# Shaping a nanobody against a glutaredoxin domain

The target is a glutaredoxin domain-containing protein from Candidatus Methanomassiliicoccus intestinalis, possibly just one domain of it.

Target sequence: MSDLILFTKPDCQKCDYIKKRIPEDVKIRIIDMTTTDGLAEAAYYEILEKNLPILVADEEVVEGAINILSCINSRKD

Starting binder, a 125-residue nanobody: QVQLVESGGGSVQAGGSLRLSCAASGQTSSLESLGWFRQAPGKEREGVAALFFRFREAYYADSVKGRFTVSLDNAKNTVYLQMNSLKPEDTALYYCAASKNVLGLITGSPDVAYWGQGTQVTVSA

A model of the two together, with the target as the first chain:
Amino acid sequence: MSDLILFTKPDCQKCDYIKKRIPEDVKIRIIDMTTTDGLAEAAYYEILEKNLPILVADEEVVEGAINILSCINSRKD
Amino acid sequence: QVQLVESGGGSVQAGGSLRLSCAASGQTSSLESLGWFRQAPGKEREGVAALFFRFREAYYADSVKGRFTVSLDNAKNTVYLQMNSLKPEDTALYYCAASKNVLGLITGSPDVAYWGQGTQVTVSA
Repeated sequence: MSDLILFTKPDCQKCDYIKKRIPEDVKIRIIDMTTTDGLAEAAYYEILEKNLPILVADEEVVEGAINILSCINSRKD
Repeated sequence: QVQLVESGGGSVQAGGSLRLSCAASGQTSSLESLGWFRQAPGKEREGVAALFFRFREAYYADSVKGRFTVSLDNAKNTVYLQMNSLKPEDTALYYCAASKNVLGLITGSPDVAYWGQGTQVTVSA
């Protein structure tokens, strides 16, 4: 049971690369940080100042496209 | 085909430094990453550090973070491993590795497309 949130933005090559490679059997919420709701959730996890993309996996912040993809791929059921 | 040639191995006392080099040649345009694995006697081969070209990101095993730095020279076909604050447990045969897969050097041996011959690093107490 995994709780995955991917924080993204428009015009983000790393974000797009990750989105295209999420396995179909992995449940993940994708949040656009430029939206009001996305910004509020990003603030809750204290990631507003970090470079996107950011993954929050079971409340843990994961940075870097490669680390994020590795984490997502490890969560297959 | 891609050929990988390691150099820079040797013996050093604990606390010392070494710099490994890995020169890649051949059809290198398909590579997504270059990096380093190591294997100590009686142990499984483990990933040490890697540089991922697409995003210019580096990966480090927890055991080497803060001590080892991976970098690419201007030719983009040579990756370096700067090893500082060396410990006896860093003693191993160090292999250069290359992958065509973005995750290949993190997920281990099956996704490694090319291996070097290895260069020995020995750290004495």

The target's site comprises helical residues Q13, K14, Y17, K20, R21, A65, I66, N67, L69, S70 and N73, plus loop residue G64. Numbering is sequential along each chain and follows no antibody scheme.

All structures and effects on binding are a computational model's presumably reasonable guesses, not measurements. Each variant changes the binding loops (CDRs) of the current lead, initially the starting design, which cannot be placed reliably on the target.

## F52Y and Y59L

Neither original CDR2 residue has dependable contacts. How does this variant fare against the current lead?

Prediction: About equally. Its placement remains uncertain, and the starting design stays.

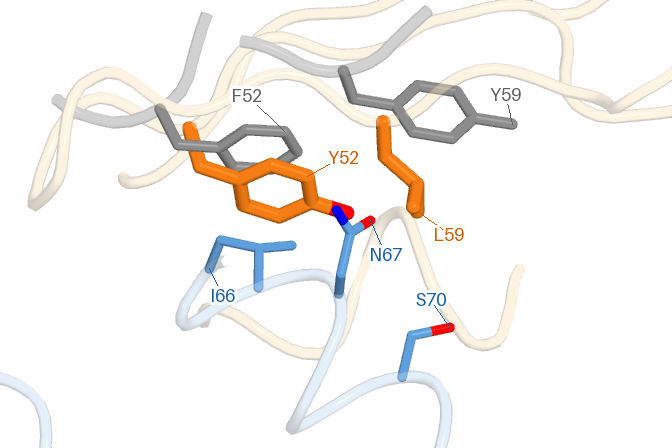
F52Y and Y59L with target I66, N67 and S70, showing old side chains in gray, new ones in orange and target residues in blue. These views use one predicted model apiece and draw its polar contacts as dashes; the text counts only contacts that most of the models share.

## E57S and V102F

Binder E57 (CDR2) and V102 (CDR3) have no established partners. Do these changes raise, lower or preserve binding?

Prediction: They lower it and are dropped. Without a reliable placement, the cause is unclear.

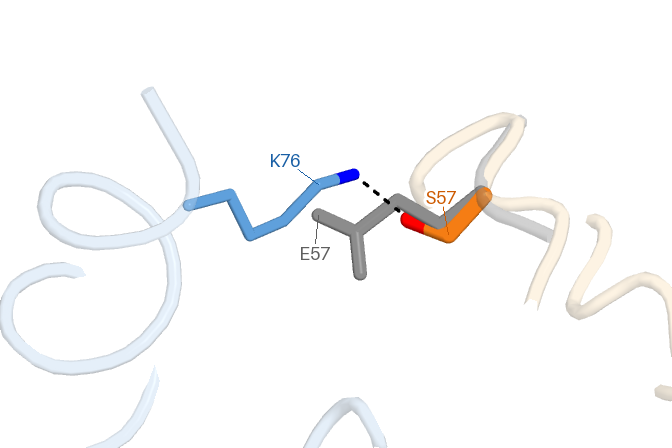
E57S with target K76, the old binder overlaid on the new pose.

## F52M and R54L

Contacts for both original CDR2 residues are uncertain. What happens to binding in this variant?

Prediction: It likely stays put. No convincing arrangement emerges, and the current lead stands.

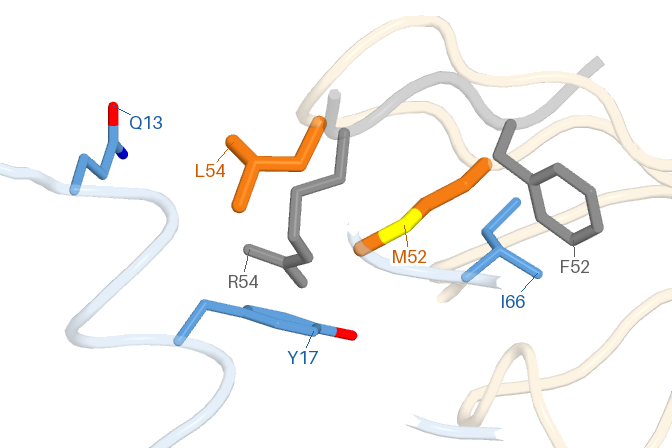
F52M and R54L with target Q13, Y17 and I66.

## E32D and F52I

Binder E32 (CDR1) and F52 (CDR2) lack assignable contacts. What is the expected affinity change?

Prediction: A large increase, making this the current lead. Binder D32 hydrogen-bonds to and rests against target Y17, while binder I52 meets target Y17 and I66. Smaller side chains may let the loops settle around the tyrosine, though neither change can be credited alone.

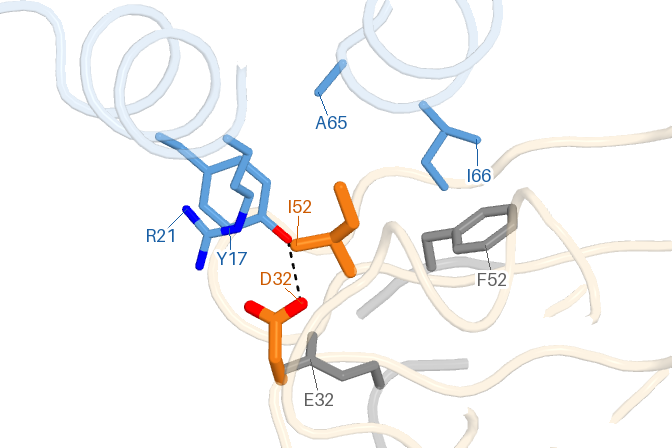
E32D and F52I with target Y17, R21, A65 and I66.

## A50L and F55Y

In CDR2, A50 grazes target I66, and F55 lies against target Q13, K14 and Y17. Is complex formation favored or disfavored by these changes?

Prediction: Disfavored, so neither is kept. Binder L50 presses on target I66, and binder Y55 hydrogen-bonds to the backbone of target Q13 and K14, but binder I106 loses contact with target I66. The added bulk may displace existing packing.

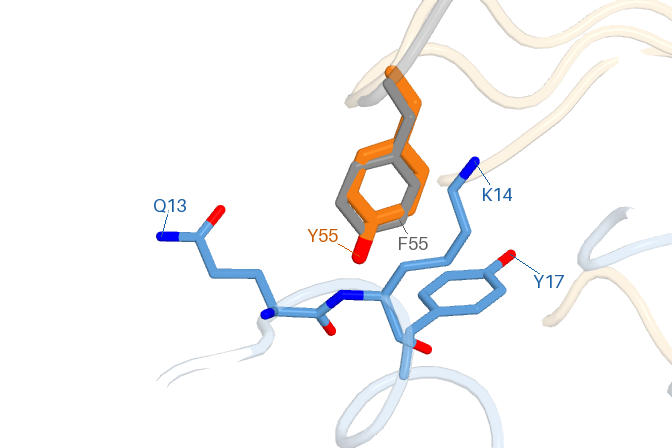
F55Y with target Q13, K14 and Y17.

## Y59K and N101D

Binder Y59 (CDR2) sits against target I66 and N67, while binder N101 (CDR3) only brushes target R21. How does this variant stack up on binding?

Prediction: Ahead, becoming the current lead. Binder K59 keeps the tyrosine's partners, and binder D101 forms a salt bridge with target R21. That charge pairing plausibly helps, although the two changes are not separated.

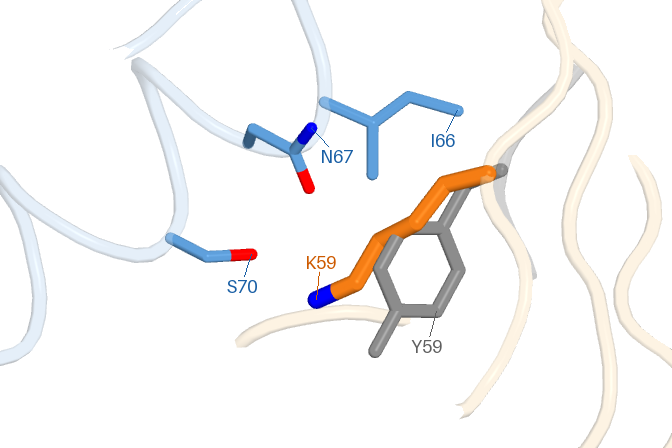
Y59K with target I66, N67 and S70.

## I52W and V102W

Binder I52 touches target Y17 and I66, and binder V102 shares that tyrosine. How does this variant fare against the current lead?

Prediction: Far worse, and it is discarded. The binder no longer docks reliably, perhaps because two tryptophans overcrowd the space around target Y17.

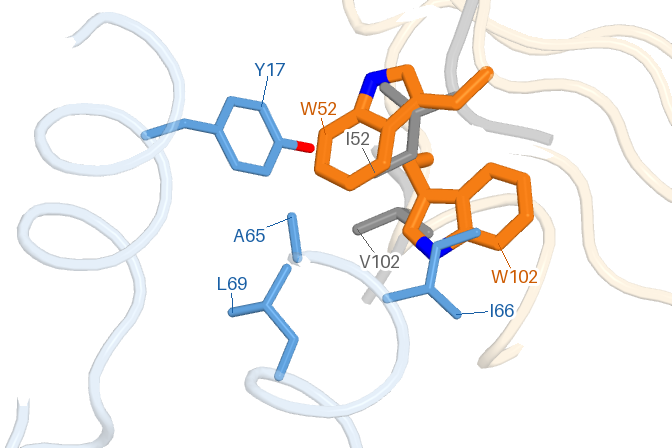
I52W and V102W with target Y17, A65, I66 and L69.

## V102I and L103R

In CDR3, V102 contacts target Y17, and L103 contacts target R21 and L69. Do these changes raise, lower or preserve binding?

Prediction: They raise it, and both join the current lead. Binder I102 reaches target I66 as well as Y17, so its extra carbon may improve hydrophobic packing. Binder R103 lies against target R21 despite their shared positive charge, and the contacts do not explain why this is tolerated.

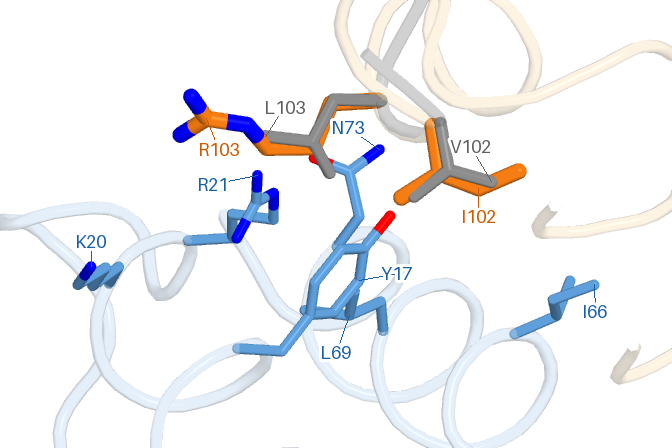
V102I and L103R with target Y17, K20, R21, I66, L69 and N73.

## D101E and R103Y

Binder D101 forms a salt bridge with target R21, which binder R103 also touches. What happens to binding in this variant?

Prediction: It likely goes down sharply, so the current lead stays. The placement becomes uncertain. Glutamate preserves the charge, suggesting that its extra length, the new tyrosine, or both fit poorly.

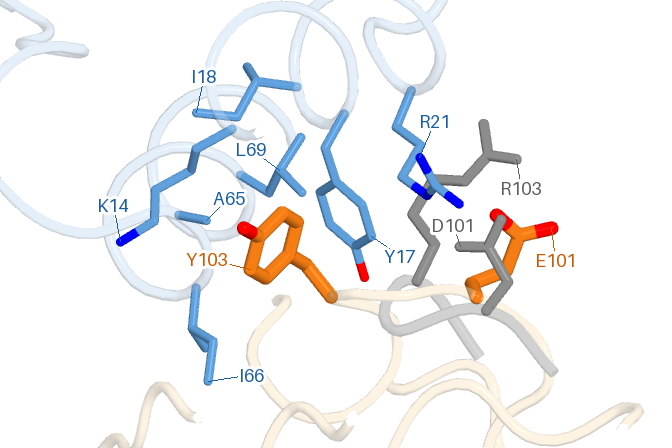
D101E and R103Y overlaid on the earlier pose, with target residues including Y17, I18, R21 and L69.

## I52L and R103L

Binder I52 nestles against target Y17 and I66, and binder R103 against target R21. What is the expected affinity change?

Prediction: A decrease, so neither change is kept. Both leucines retain those partners, the like-charge pairing disappears, and binder I106 gains contact with target N73. These contacts do not explain the decline, though leucine's different branching at position 52 might matter.

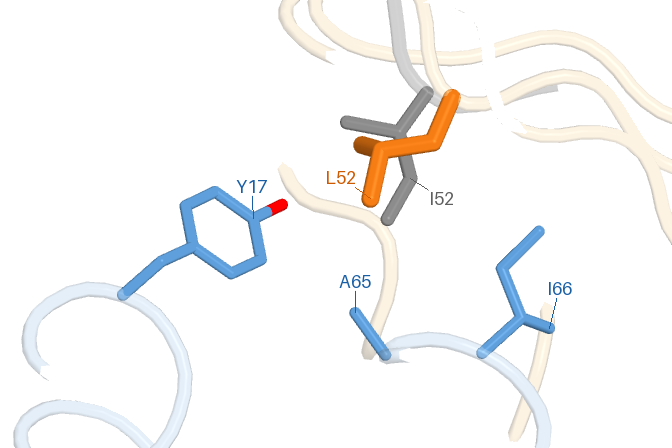
I52L with target Y17, A65 and I66.

## E57Y and D101W

Binder E57 forms a salt bridge with target K14, touches target G64 and A65, and hydrogen-bonds to the backbone of target A65 and I66. Binder D101 pairs with target R21. Is complex formation favored or disfavored by these changes?

Prediction: Strongly disfavored, and both are dropped. No dependable complex remains, plausibly because neutral aromatic rings cannot replace either salt bridge.

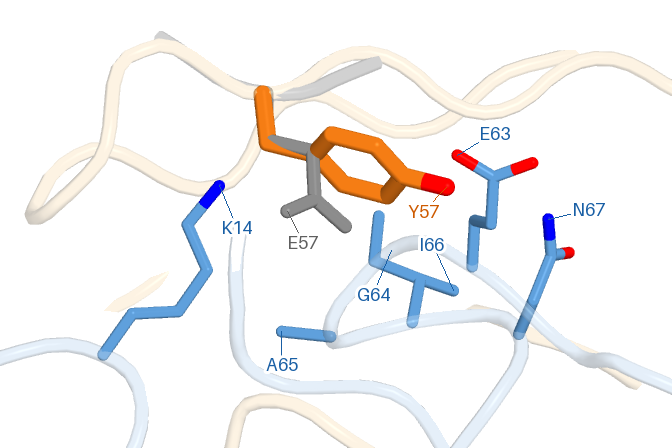
E57Y overlaid on the earlier pose, with target K14 and E63 through N67.

## I52L and D101N

Binder I52 contacts target Y17 and I66, while binder D101 offsets the charge of target R21. How does this variant stack up on binding?

Prediction: Far behind the current lead, which stays. Its placement is unreliable. I52L costs less when paired with R103L, hinting that losing the aspartate's charge adds to the damage.

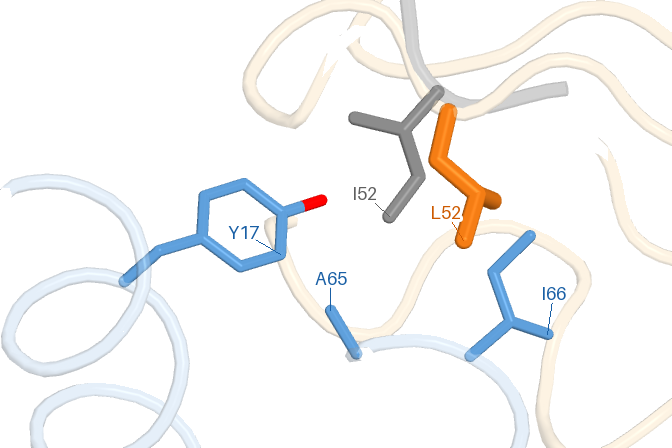
I52L overlaid on the earlier pose, with target Y17, A65 and I66.

## D101E and I106V

In CDR3, D101 pairs with target R21, and I106 rests on target L69 and S70. How does this variant fare against the current lead?

Prediction: Far worse, with no trustworthy contacts, and it is set aside. Both variants carrying D101E fall steeply, suggesting that the acid's length matters, though the smaller valine may also weaken packing.

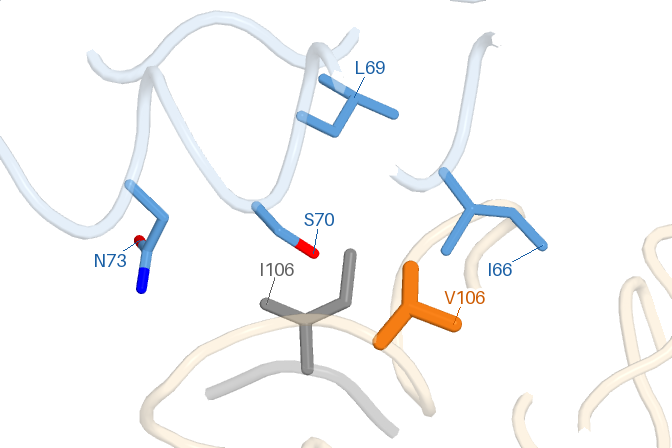
I106V overlaid on the earlier pose, with target I66, L69, S70 and N73.

## D32L and R54G

Binder D32 hydrogen-bonds to target Y17, while binder R54 leans on that tyrosine near the like-charged target R21. Do these changes raise, lower or preserve binding?

Prediction: They lower it greatly and are dropped. Docking becomes uncertain. Losing the hydrogen bond and the arginine's packing may outweigh any relief from repulsion.

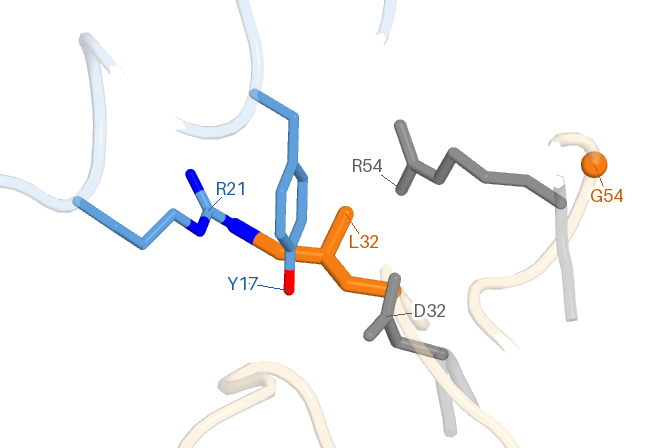
D32L and R54G with target Y17 and R21.

## F55Q and I102V

Binder F55 covers target Q13, K14 and Y17, and binder I102 spans target Y17 and I66. What happens to binding in this variant?

Prediction: It likely falls steeply, so the current lead stands. No reliable arrangement remains, perhaps because both changes remove hydrophobic surface beside target Y17.

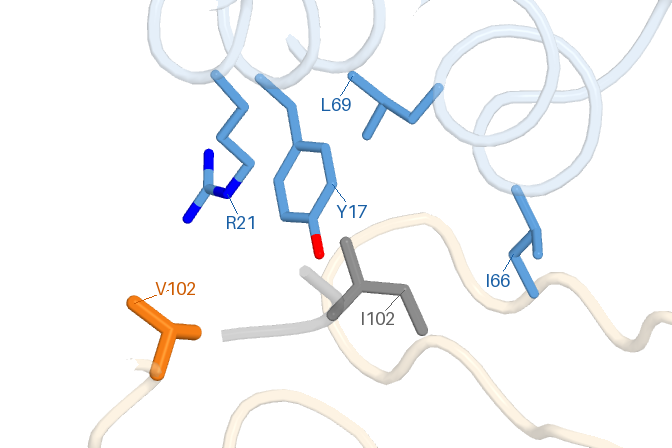
I102V overlaid on the earlier pose, with target Y17, R21, I66 and L69.

## E57S and R103Y

Binder E57 engages target K14 and the backbone of target A65 and I66, while binder R103 touches target R21. What is the expected affinity change?

Prediction: A large decrease, with uncertain placement, so neither change is kept. Serine is uncharged and probably too short to reproduce glutamate's contacts, though the tyrosine may share responsibility.

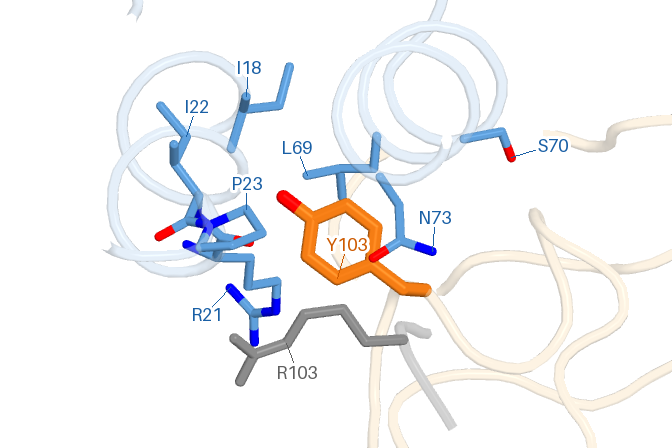
R103Y overlaid on the earlier pose, with target residues including R21, L69 and N73.

## What the target wants

The best design overall carries E32D, F52I, Y59K, N101D, V102I and L103R. It is predicted to bind far better than the start, with a confidently modelled interface.

Final sequence: QVQLVESGGGSVQAGGSLRLSCAASGQTSSLDSLGWFRQAPGKEREGVAALIFRFREAKYADSVKGRFTVSLDNAKNTVYLQMNSLKPEDTALYYCAASKDIRGLITGSPDVAYWGQGTQVTVSA

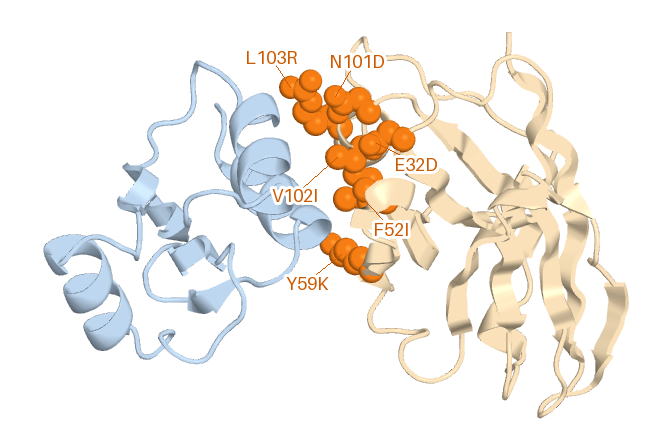
The final complex, with the target pale blue, the binder pale orange and side chains that differ from the start as orange spheres.

The predictions favor hydrophobic packing around target Y17 and I66, supplied by isoleucines at binder positions 52 and 102 and phenylalanine at 55. Binder D32 adds a short hydrogen-bonding side chain beside target Y17, and binder R54 adds further packing.

They also favor acids facing the target's positive charges: binder E57 for target K14 and the nearby backbone, and binder D101 for target R21. Completing the interface, binder K59 hydrogen-bonds to target N67, binder R103 lies along target R21, and the hydrophobic binder I106 covers target L69 and S70.

The predictions discourage replacing those acids, even with glutamate at binder position 101. They also weigh against tryptophans at 52 and 102, leucine at 52, added bulk at 50 and 55, tyrosine at 103, and trimming the side chains around target Y17. Because every change comes paired with another, each single-position preference remains an inference.